# Mutations at a nanobody interface with Rpo6

The target is DNA-directed RNA polymerase subunit Rpo6.

Target sequence: MGPPKLTRFERARIVGARALQIAMGAPILIKPSKIPTNPIDIAIEELKRGVLPITIRRTLPDGVTYQDIPIKWLL

Starting nanobody, numbered sequentially along the chain: QVQLVESGGGSAQPGGSLRLSCAVSGSTSGILDVGWFRQAPGKQRELVARIFPFIPQINYADSVKGRFTISRDNGWNTVYLQSNSLKPEDSAVYYCNVVIFLLARALIGGYWGQGTQVTVSS

Predicted structure:
């Protein structure tokens, strides 16, 4: 069991992960009225809006036990 | 499969320097961040420095600011910790941690190295 919300470092990781998905051709999940053109800026906005289908693995101190948590549960 | 090997540890006198290396084997294209951590006997493992490929952010522990510098090669095959003005309080096992995005699973997970000992004489 970890903190109830995304840590600052987890947020940075998610932005990087989403930018990779976008670079590989994933559809953008936000409406285009003022959409940034840069994958990192797009990912920041998508995270802010809570629309990302990404999972983080939080490993317990034993190094073996983990939880895979959809990030929407930690916003 | 990703493996991490730390090197460059050893003994130093106060005011001395050591350069730690973390060699990352396997694919590096999914790396989301790399951190150096340390653990002294009887203490919890603590973050020393962290660097991110995708954002211009570097974080240092307050205890090492101005003395330690994290860097990497262009391919992220090796990440370095230049440890200057060493103090006895810096004595610890230093660990490399790499966080990777597994694209096919949409999963963010991490890997640890075995550690390298740094000993600064008192």
């Amino acid at each position: 069991m970890g903190p109830p919300k995304l840590t600052r470092f987890e947020r940075a990781r998610i932005v990087g992960a989403r930018a990779l998905q976008i670079a590989m051709g994933a559809p953008i999940l936000i409406k285009p009225s003022k959409i940034p053109t840069n994958p990192i800026d797009i990912a920041i906005e998508e995270l802010k809006r809570g629309v990302l289908p990404i999972t983080i693995r939080r490993t317990l101190p034993d190094g073996v036990t983990y939880q895979d948590i959809p990030i929407k549960w930690l916003l | 499969q990703v493996q991490l090997v730390e090197s460059g540890g050893g003994s130093a006198q106060p005011g001395g320097s050591l350069r730690l290396s973390c060699a990352v084997s396997g694919s590096t294209s999914g790396i989301l961040d790399v951190g150096w951590f340390r653990q002294a006997p009887g203490k919890q493992r603590e973050l020393v420095a962290r660097i991110f490929p995708f954002i211009p952010q570097i974080n240092y522990a307050d205890s090492v600011k101005g003395r330690f510098t994290i860097s990497r090669d262009n391919g992220w095959n090796t990440v370095y910790l230049q440890s200057n003005s060493l103090k006895p309080e810096d004595s610890a096992v230093y660990y490399c941690n790499v966080v990777i995005f597994l694209l096919a699973r949409a999963l963010i997970g991490g890997y640890w190295g075995q550690g390298t000992q740094v000993t600064v004489s008192s």

All structures and binding effects described here are computational predictions, not measurements.

## CDR3 and the target's strand

The first mutant is Leu103Ile + Leu107Gln. In the binder, Leu103 rests against target Gln21 and Met24, and Leu107 against target Thr55 and Arg57. Predicted binding gets much worse. Ile103 keeps only the methionine contact, while Gln107 trades its packing for a hydrogen bond to target Asp68, which apparently cannot make up for the lost surface.

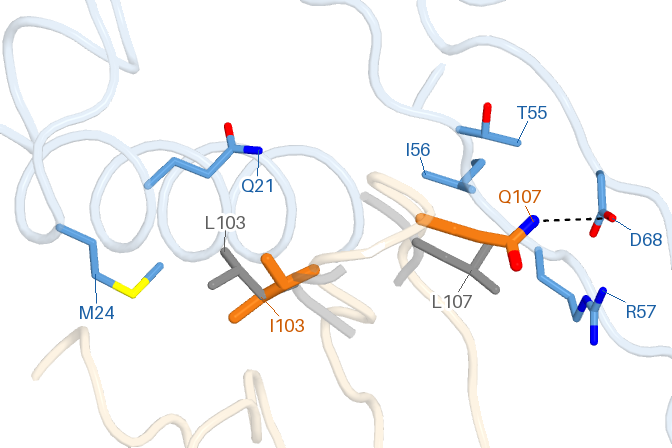
Leu103Ile + Leu107Gln near target Gln21, Met24, Thr55, Arg57 and Asp68, with old side chains gray, new ones orange and target residues blue. Throughout, dashed lines are the polar contacts of just the one model drawn; the discussion ignores those that don't recur across predictions.

Leu102Ser + Gly109Pro replaces a leucine with no stable target contact and a glycine that grazes target Arg57. Predicted affinity goes down sharply. No reliable binding pose emerges; proline may distort the CDR3 backbone, although the serine could also contribute.

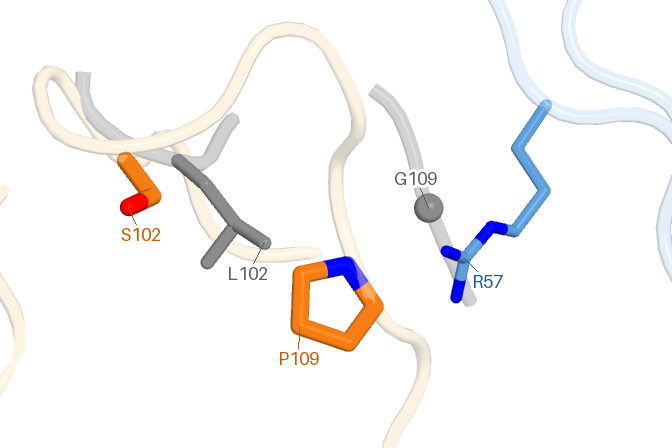
Leu102Ser + Gly109Pro with target Arg57.

Ala106Leu alters a residue whose backbone hydrogen-bonds to that of target Thr55. Modelled affinity decreases relative to the current lead, still the starting design. The bond survives and binder Leu107 adds a contact with target Ile56, so the contacts do not explain the decline.

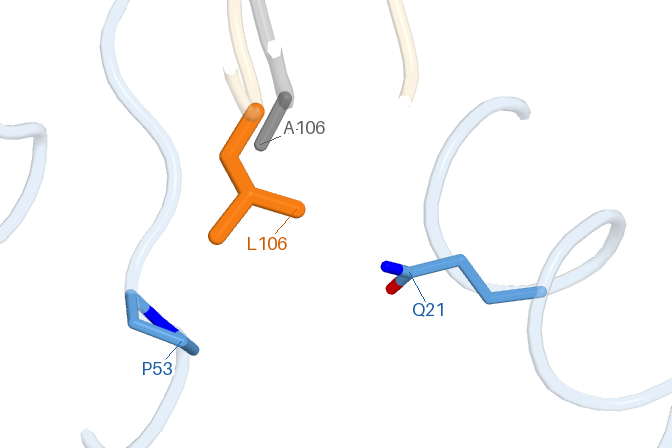
Ala106Leu with target Gln21 and Pro53.

Arg105Lys + Ala106Leu repeats that mutation and also replaces an arginine lying near the like-charged target Arg57. Predicted binding is diminished. Lys105 makes no lasting contact, while Leu106 keeps its backbone bond and reaches target Pro53. Both Leu106 mutants fall short, suggesting that extra bulk here is unhelpful.

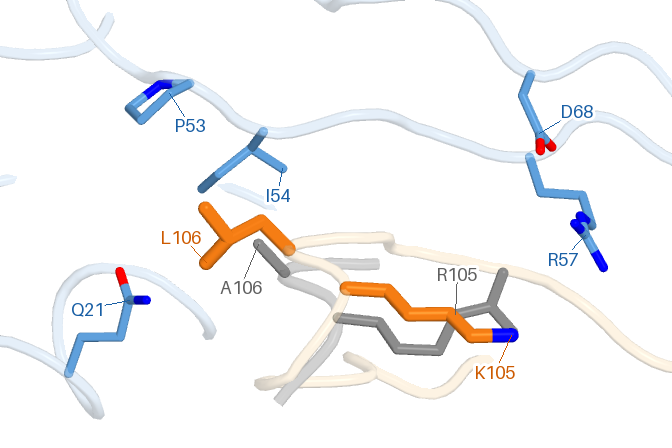
Arg105Lys + Ala106Leu with target Pro53, Arg57 and Asp68.

## The pocket around target Arg13

Val99Gly removes a side chain that lies against target Arg13. We would expect binding to be stronger than the current lead's, and this mutant takes its place. Gly99 only brushes the arginine, which now hydrogen-bonds to binder Asn97, although CDR2 loses some contact with target Phe9 and Gly16. Removing the valine plausibly gives Arg13 room to settle among polar partners.

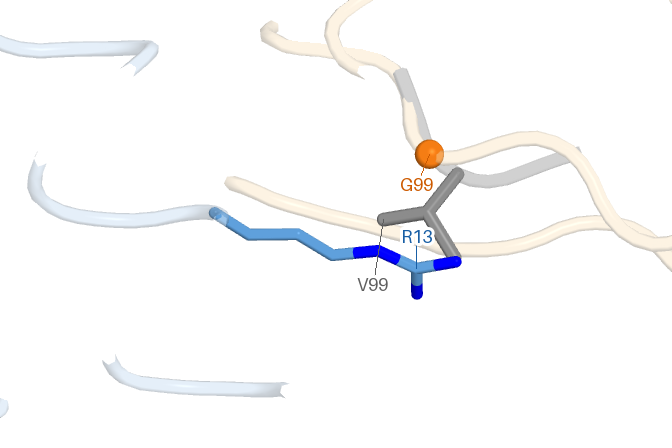
Val99Gly with target Arg13.

Arg50Lys + Arg105Asp changes two binder arginines. Arg50 contacts target Phe9 and sits near Arg13, while Arg105, still close to target Arg57, forms a salt bridge with target Asp68 in this lead. Computed binding gets much worse. The pose is uncertain, but an aspartate at 105 would forfeit that bridge and might repel Asp68.

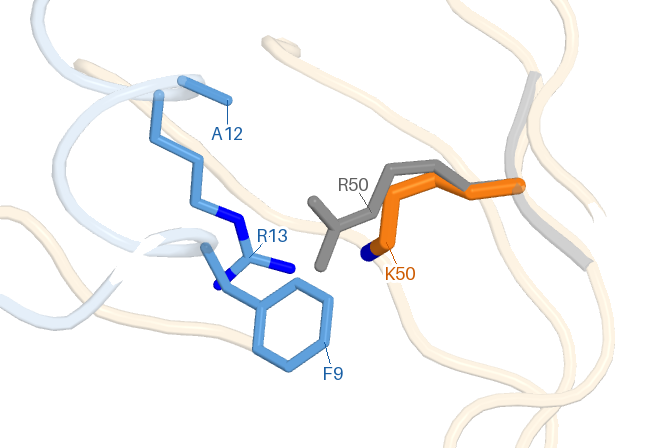
Arg50Lys, laid onto the lead's pose, with target Phe9, Ala12 and Arg13.

In Asp33Asn + Gly99Arg + Ala106Asp, the old binder residues supply a salt bridge to target Arg13, a glancing contact with it, and the backbone bond to target Thr55, respectively. Predicted affinity drops steeply. No dependable pose is found. Removing a negative charge and adding a positive one beside Arg13 is a likely cause, though the mutations cannot be separated.

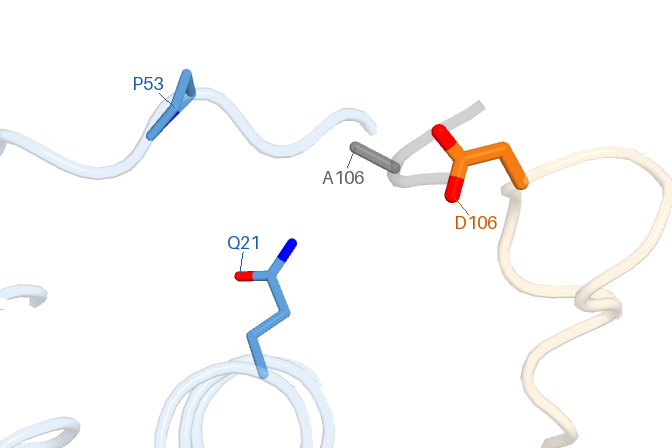
Ala106Asp, laid onto the lead's pose, with target Gln21 and Pro53.

Leu32Asp + Asp33Leu swaps two CDR1 neighbours: the leucine covering target Arg13, Gly16 and Ala17, and the aspartate paired with Arg13. Modelled affinity is greatly decreased relative to the current lead. The complex has no well-defined pose. Net charge is unchanged, so placement probably matters, with the acid now at a position that faced nonpolar helix surface.

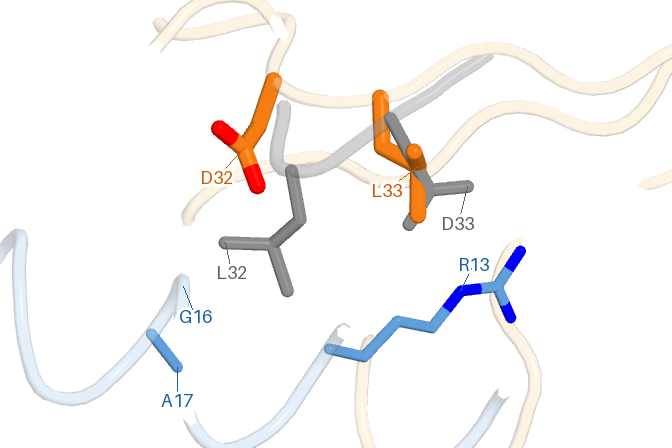
Leu32Asp + Asp33Leu, laid onto the lead's pose, with target Arg13, Gly16 and Ala17.

Asp33Ile + Ile108Leu alters the same salt-bridging residue together with binder Ile108. That isoleucine nestles among target Arg13, Ile14, Ala17, Ile54 and Ile56, and its backbone hydrogen-bonds to target Thr55 and Arg57. Predicted binding is severely diminished. With no trustworthy pose, the lost charge and leucine's different branching both remain possible causes.

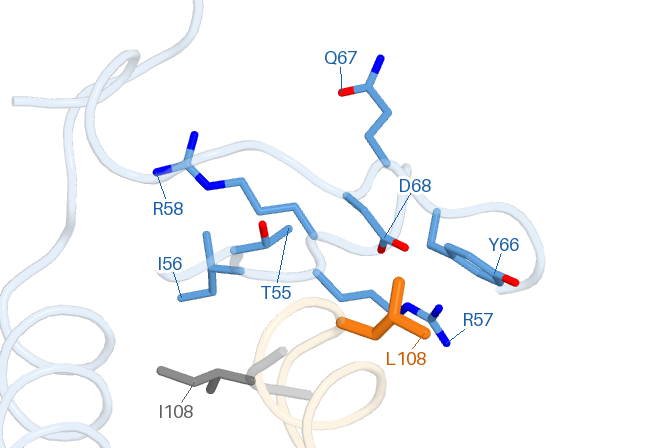
Ile108Leu, laid onto the lead's pose, with target Thr55, Ile56 and Arg57.

Asp33Gly + Gly99Ser changes the salt-bridge partner of target Arg13 and the glycine that skims it. Expected binding is far weaker than the current lead's. The model settles on no clear pose; the arginine presumably misses its counter-charge, and serine may intrude on its space.

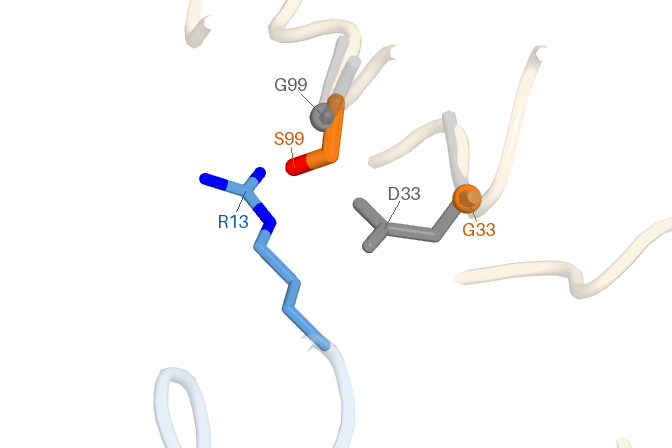
Asp33Gly + Gly99Ser, laid onto the lead's pose, with target Arg13.

Gly99Asp changes only the glycine at the edge of target Arg13. Predicted binding gets much worse. Asp99 forms a salt bridge with the arginine, and the CDR2 contacts lost with Val99Gly return. However, binder Asn97 loses its hydrogen bond to Arg13, and binder Arg105 its bridge to target Asp68. Even a complementary charge seems to cost more than it gains in a site that prefers to stay open.

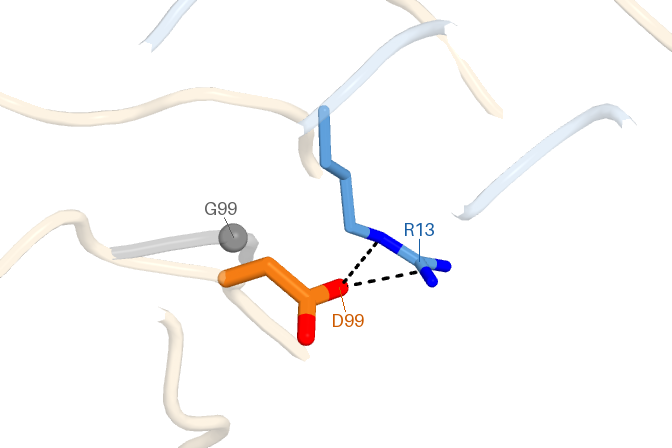
Gly99Asp with target Arg13.

## CDR3 between the target's helix and strand

Gly99Pro + Ile108Asp + Gly109Asp replaces that glycine, the isoleucine wedged between helix and strand, and a glycine lightly touching target Arg13 and Arg57. Predicted affinity falls sharply. No credible pose results. Placing a charge in the largely hydrophobic pocket of Ile108 is probably costly, though the other mutations may add to the loss.

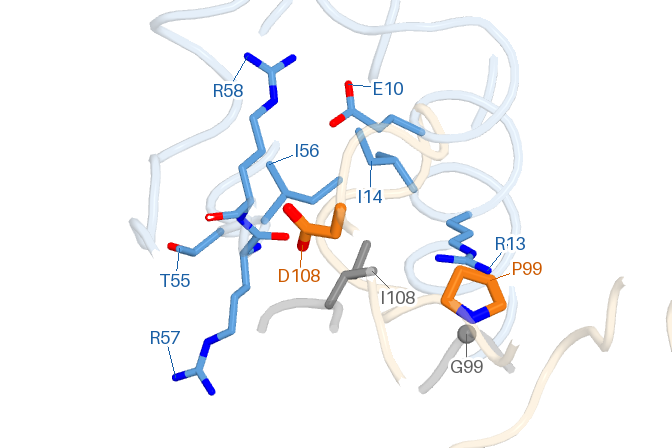
Gly99Pro + Ile108Asp, laid onto the lead's pose, with target Arg13, Ile14 and Ile56.

Phe101Leu + Gly110Asp changes a ring lying on target Ala17 and Gln21 and a glycine just reaching target Arg13. Modelled affinity increases, and both mutations join Val99Gly in the current lead. Leu101 retains the Ala17 contact, and Asp110 forms a salt bridge with Arg13. Binder Phe37 and Ile55 gain contacts with target Phe9 and Ile40, respectively, while a few others lapse. Position 110 may accommodate an acid better than position 99, but neither mutation is tested alone.

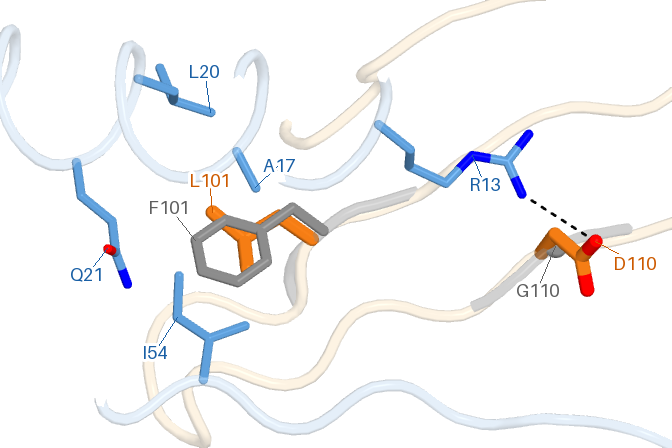
Phe101Leu + Gly110Asp with target Arg13, Ala17 and Gln21.

Leu32Phe + Arg105His + Ile108Ser alters the leucine on target Arg13 and Ala17, the arginine bridging to target Asp68, and the pocket-filling isoleucine. Computed binding is greatly diminished. The pose is unreliable, but a small polar serine would leave much of the pocket empty, which may be part of the cause.

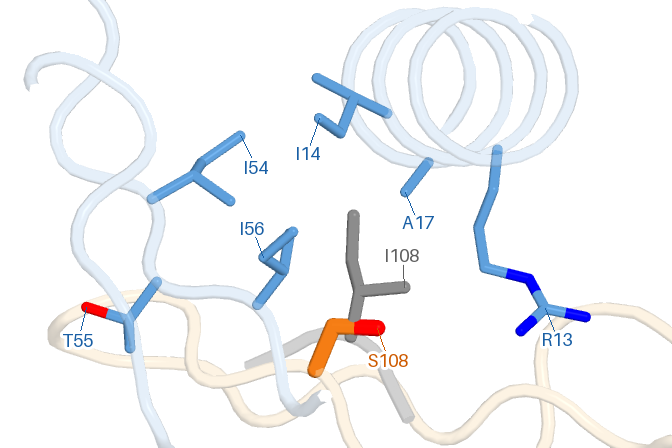
Ile108Ser with target Arg13, Ile14, Ala17, Ile54 and Ile56.

Phe54Val + Leu107Val shortens two hydrophobic binder residues, the first touching target Leu20 and the second target Thr55, Arg57 and Asp68. We would expect much weaker binding than the current lead's. Val54 only skims target Gly16, Ala19 and Ile40, Val107 keeps just Thr55, and binder Arg105 loses its salt bridge. The valines appear too short to maintain the packing.

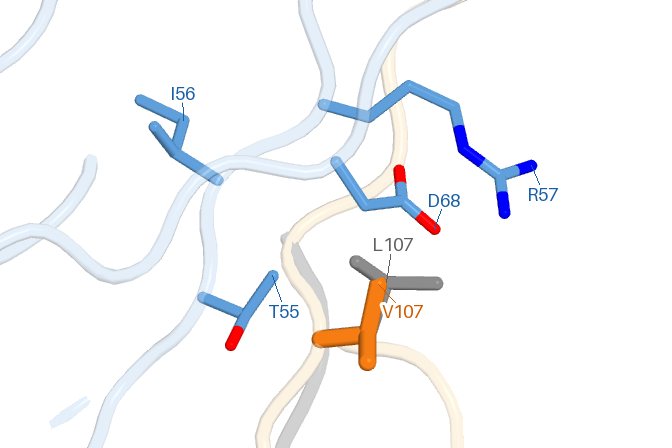
Leu107Val with target Thr55, Arg57 and Asp68.

Gly109Ile adds a side chain where the glycine makes only slight contact with target Arg13 and Arg57. Predicted binding stays about where it was, and the lead is unchanged. Ile109 lies against Arg57 and binder Leu107 regains target Ile56, so the site seems to accept bulk without rewarding it.

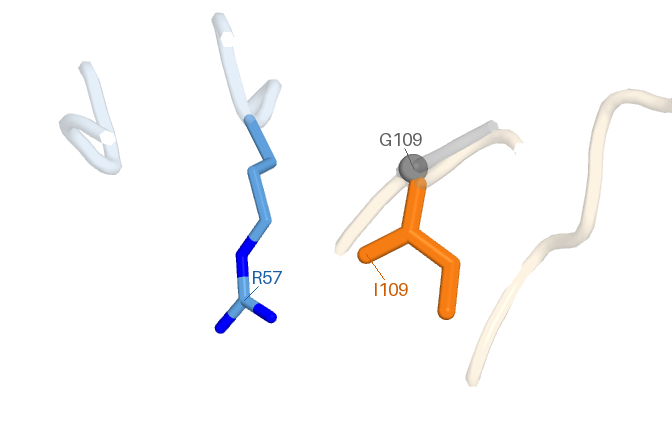
Gly109Ile with target Arg57.

## CDR1 and CDR2 along the target's helix

Arg50Gly + Phe52Asn + Gly109Ile combines that mutation with two in CDR2. Binder Arg50 rests on target Phe9 and hydrogen-bonds to its backbone, but lies close to the like-charged Arg13; binder Phe52 contacts target Ala12. Predicted affinity goes up, and all three mutations enter the current lead.

Gly50 hardly reaches Phe9, Asn52 hydrogen-bonds to the backbone of Ala12, and Ile109 again meets target Arg57. Binder Arg45 gains contact with target Pro61, while the bridge from binder Arg105 to target Asp68 is lost. Because Gly109Ile alone is about neutral, the gain probably involves the CDR2 pair, through reduced repulsion, the new hydrogen bond, or both.

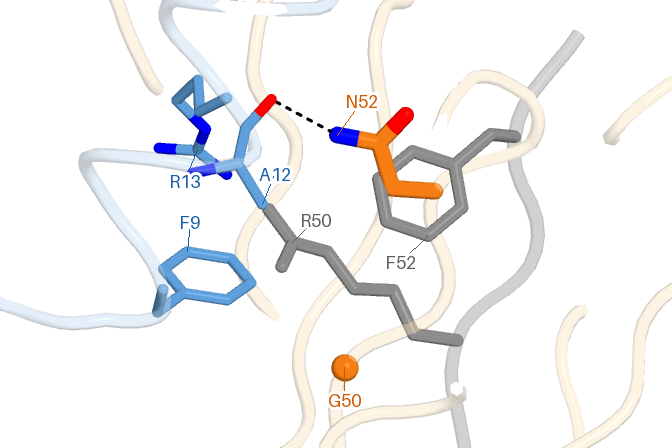
Arg50Gly + Phe52Asn with target Phe9, Ala12 and Arg13.

Asp33Ile changes only the CDR1 residue that packs against target Arg13 and pairs with its charge. Modelled affinity is greatly decreased relative to the current lead. Ile33 still touches the arginine but cannot form the salt bridge, and among other shifts binder Asp110 loses a hydrogen bond to target Thr59. Together with the other substitutions at 33, this suggests that the charge matters more than the packing.

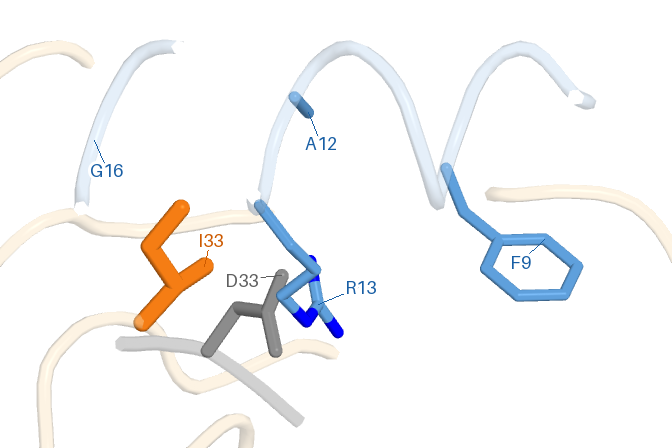
Asp33Ile with target Phe9, Ala12, Arg13 and Gly16.

## The resulting interface

The best design carries Arg50Gly + Phe52Asn + Val99Gly + Phe101Leu + Gly109Ile + Gly110Asp. It is predicted to bind far better than the starting nanobody, with a confidently modelled interface.

Final sequence: QVQLVESGGGSAQPGGSLRLSCAVSGSTSGILDVGWFRQAPGKQRELVAGINPFIPQINYADSVKGRFTISRDNGWNTVYLQSNSLKPEDSAVYYCNVGILLLARALIIDYWGQGTQVTVSS

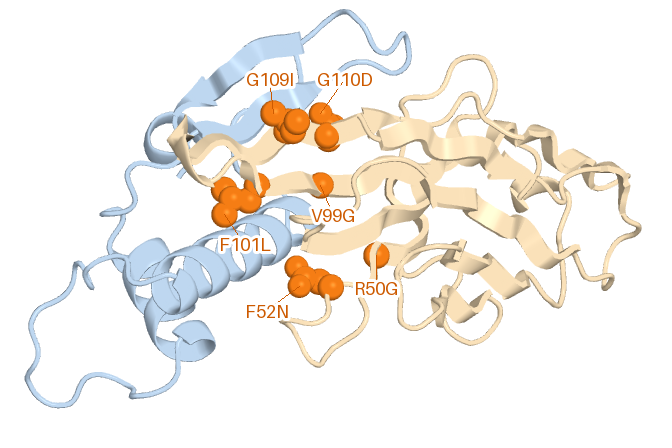
The final complex, with the target pale blue, the binder pale orange and side chains that differ from the start as orange spheres.

The predictions favor a binder that gives target Arg13 both polar partners and room: an aspartate at binder position 33, a hydrogen bond from Asn97, and glycine at 99. They disfavor removing the charge at 33 or filling position 99, even with an acid. Dropping the nearby positive charge at 50 also appears useful, in combination with Asn52 bonding to the target's helix backbone.

Along the target's strand, they favor backbone hydrogen bonds from binder Ala106 and Ile108 to target Thr55 and Arg57, with Ile108 filling the hydrophobic pocket between helix and strand. Alanine does better than leucine at 106, and position 109 accepts glycine or isoleucine. Binder Asp110 ends up hydrogen-bonded to target Thr59 rather than paired with Arg13, so its role appears to depend on its surroundings.

Elsewhere, the favored design keeps hydrophobic side chains at binder positions 32, 54, 55, 101 and 103 against the target's helix, at 37 and 47 against target Phe9, and at 107 against the strand. The evidence here comes from combined mutations or contacts alone, but it argues against short or polar replacements at 32, 54, 107 and 108.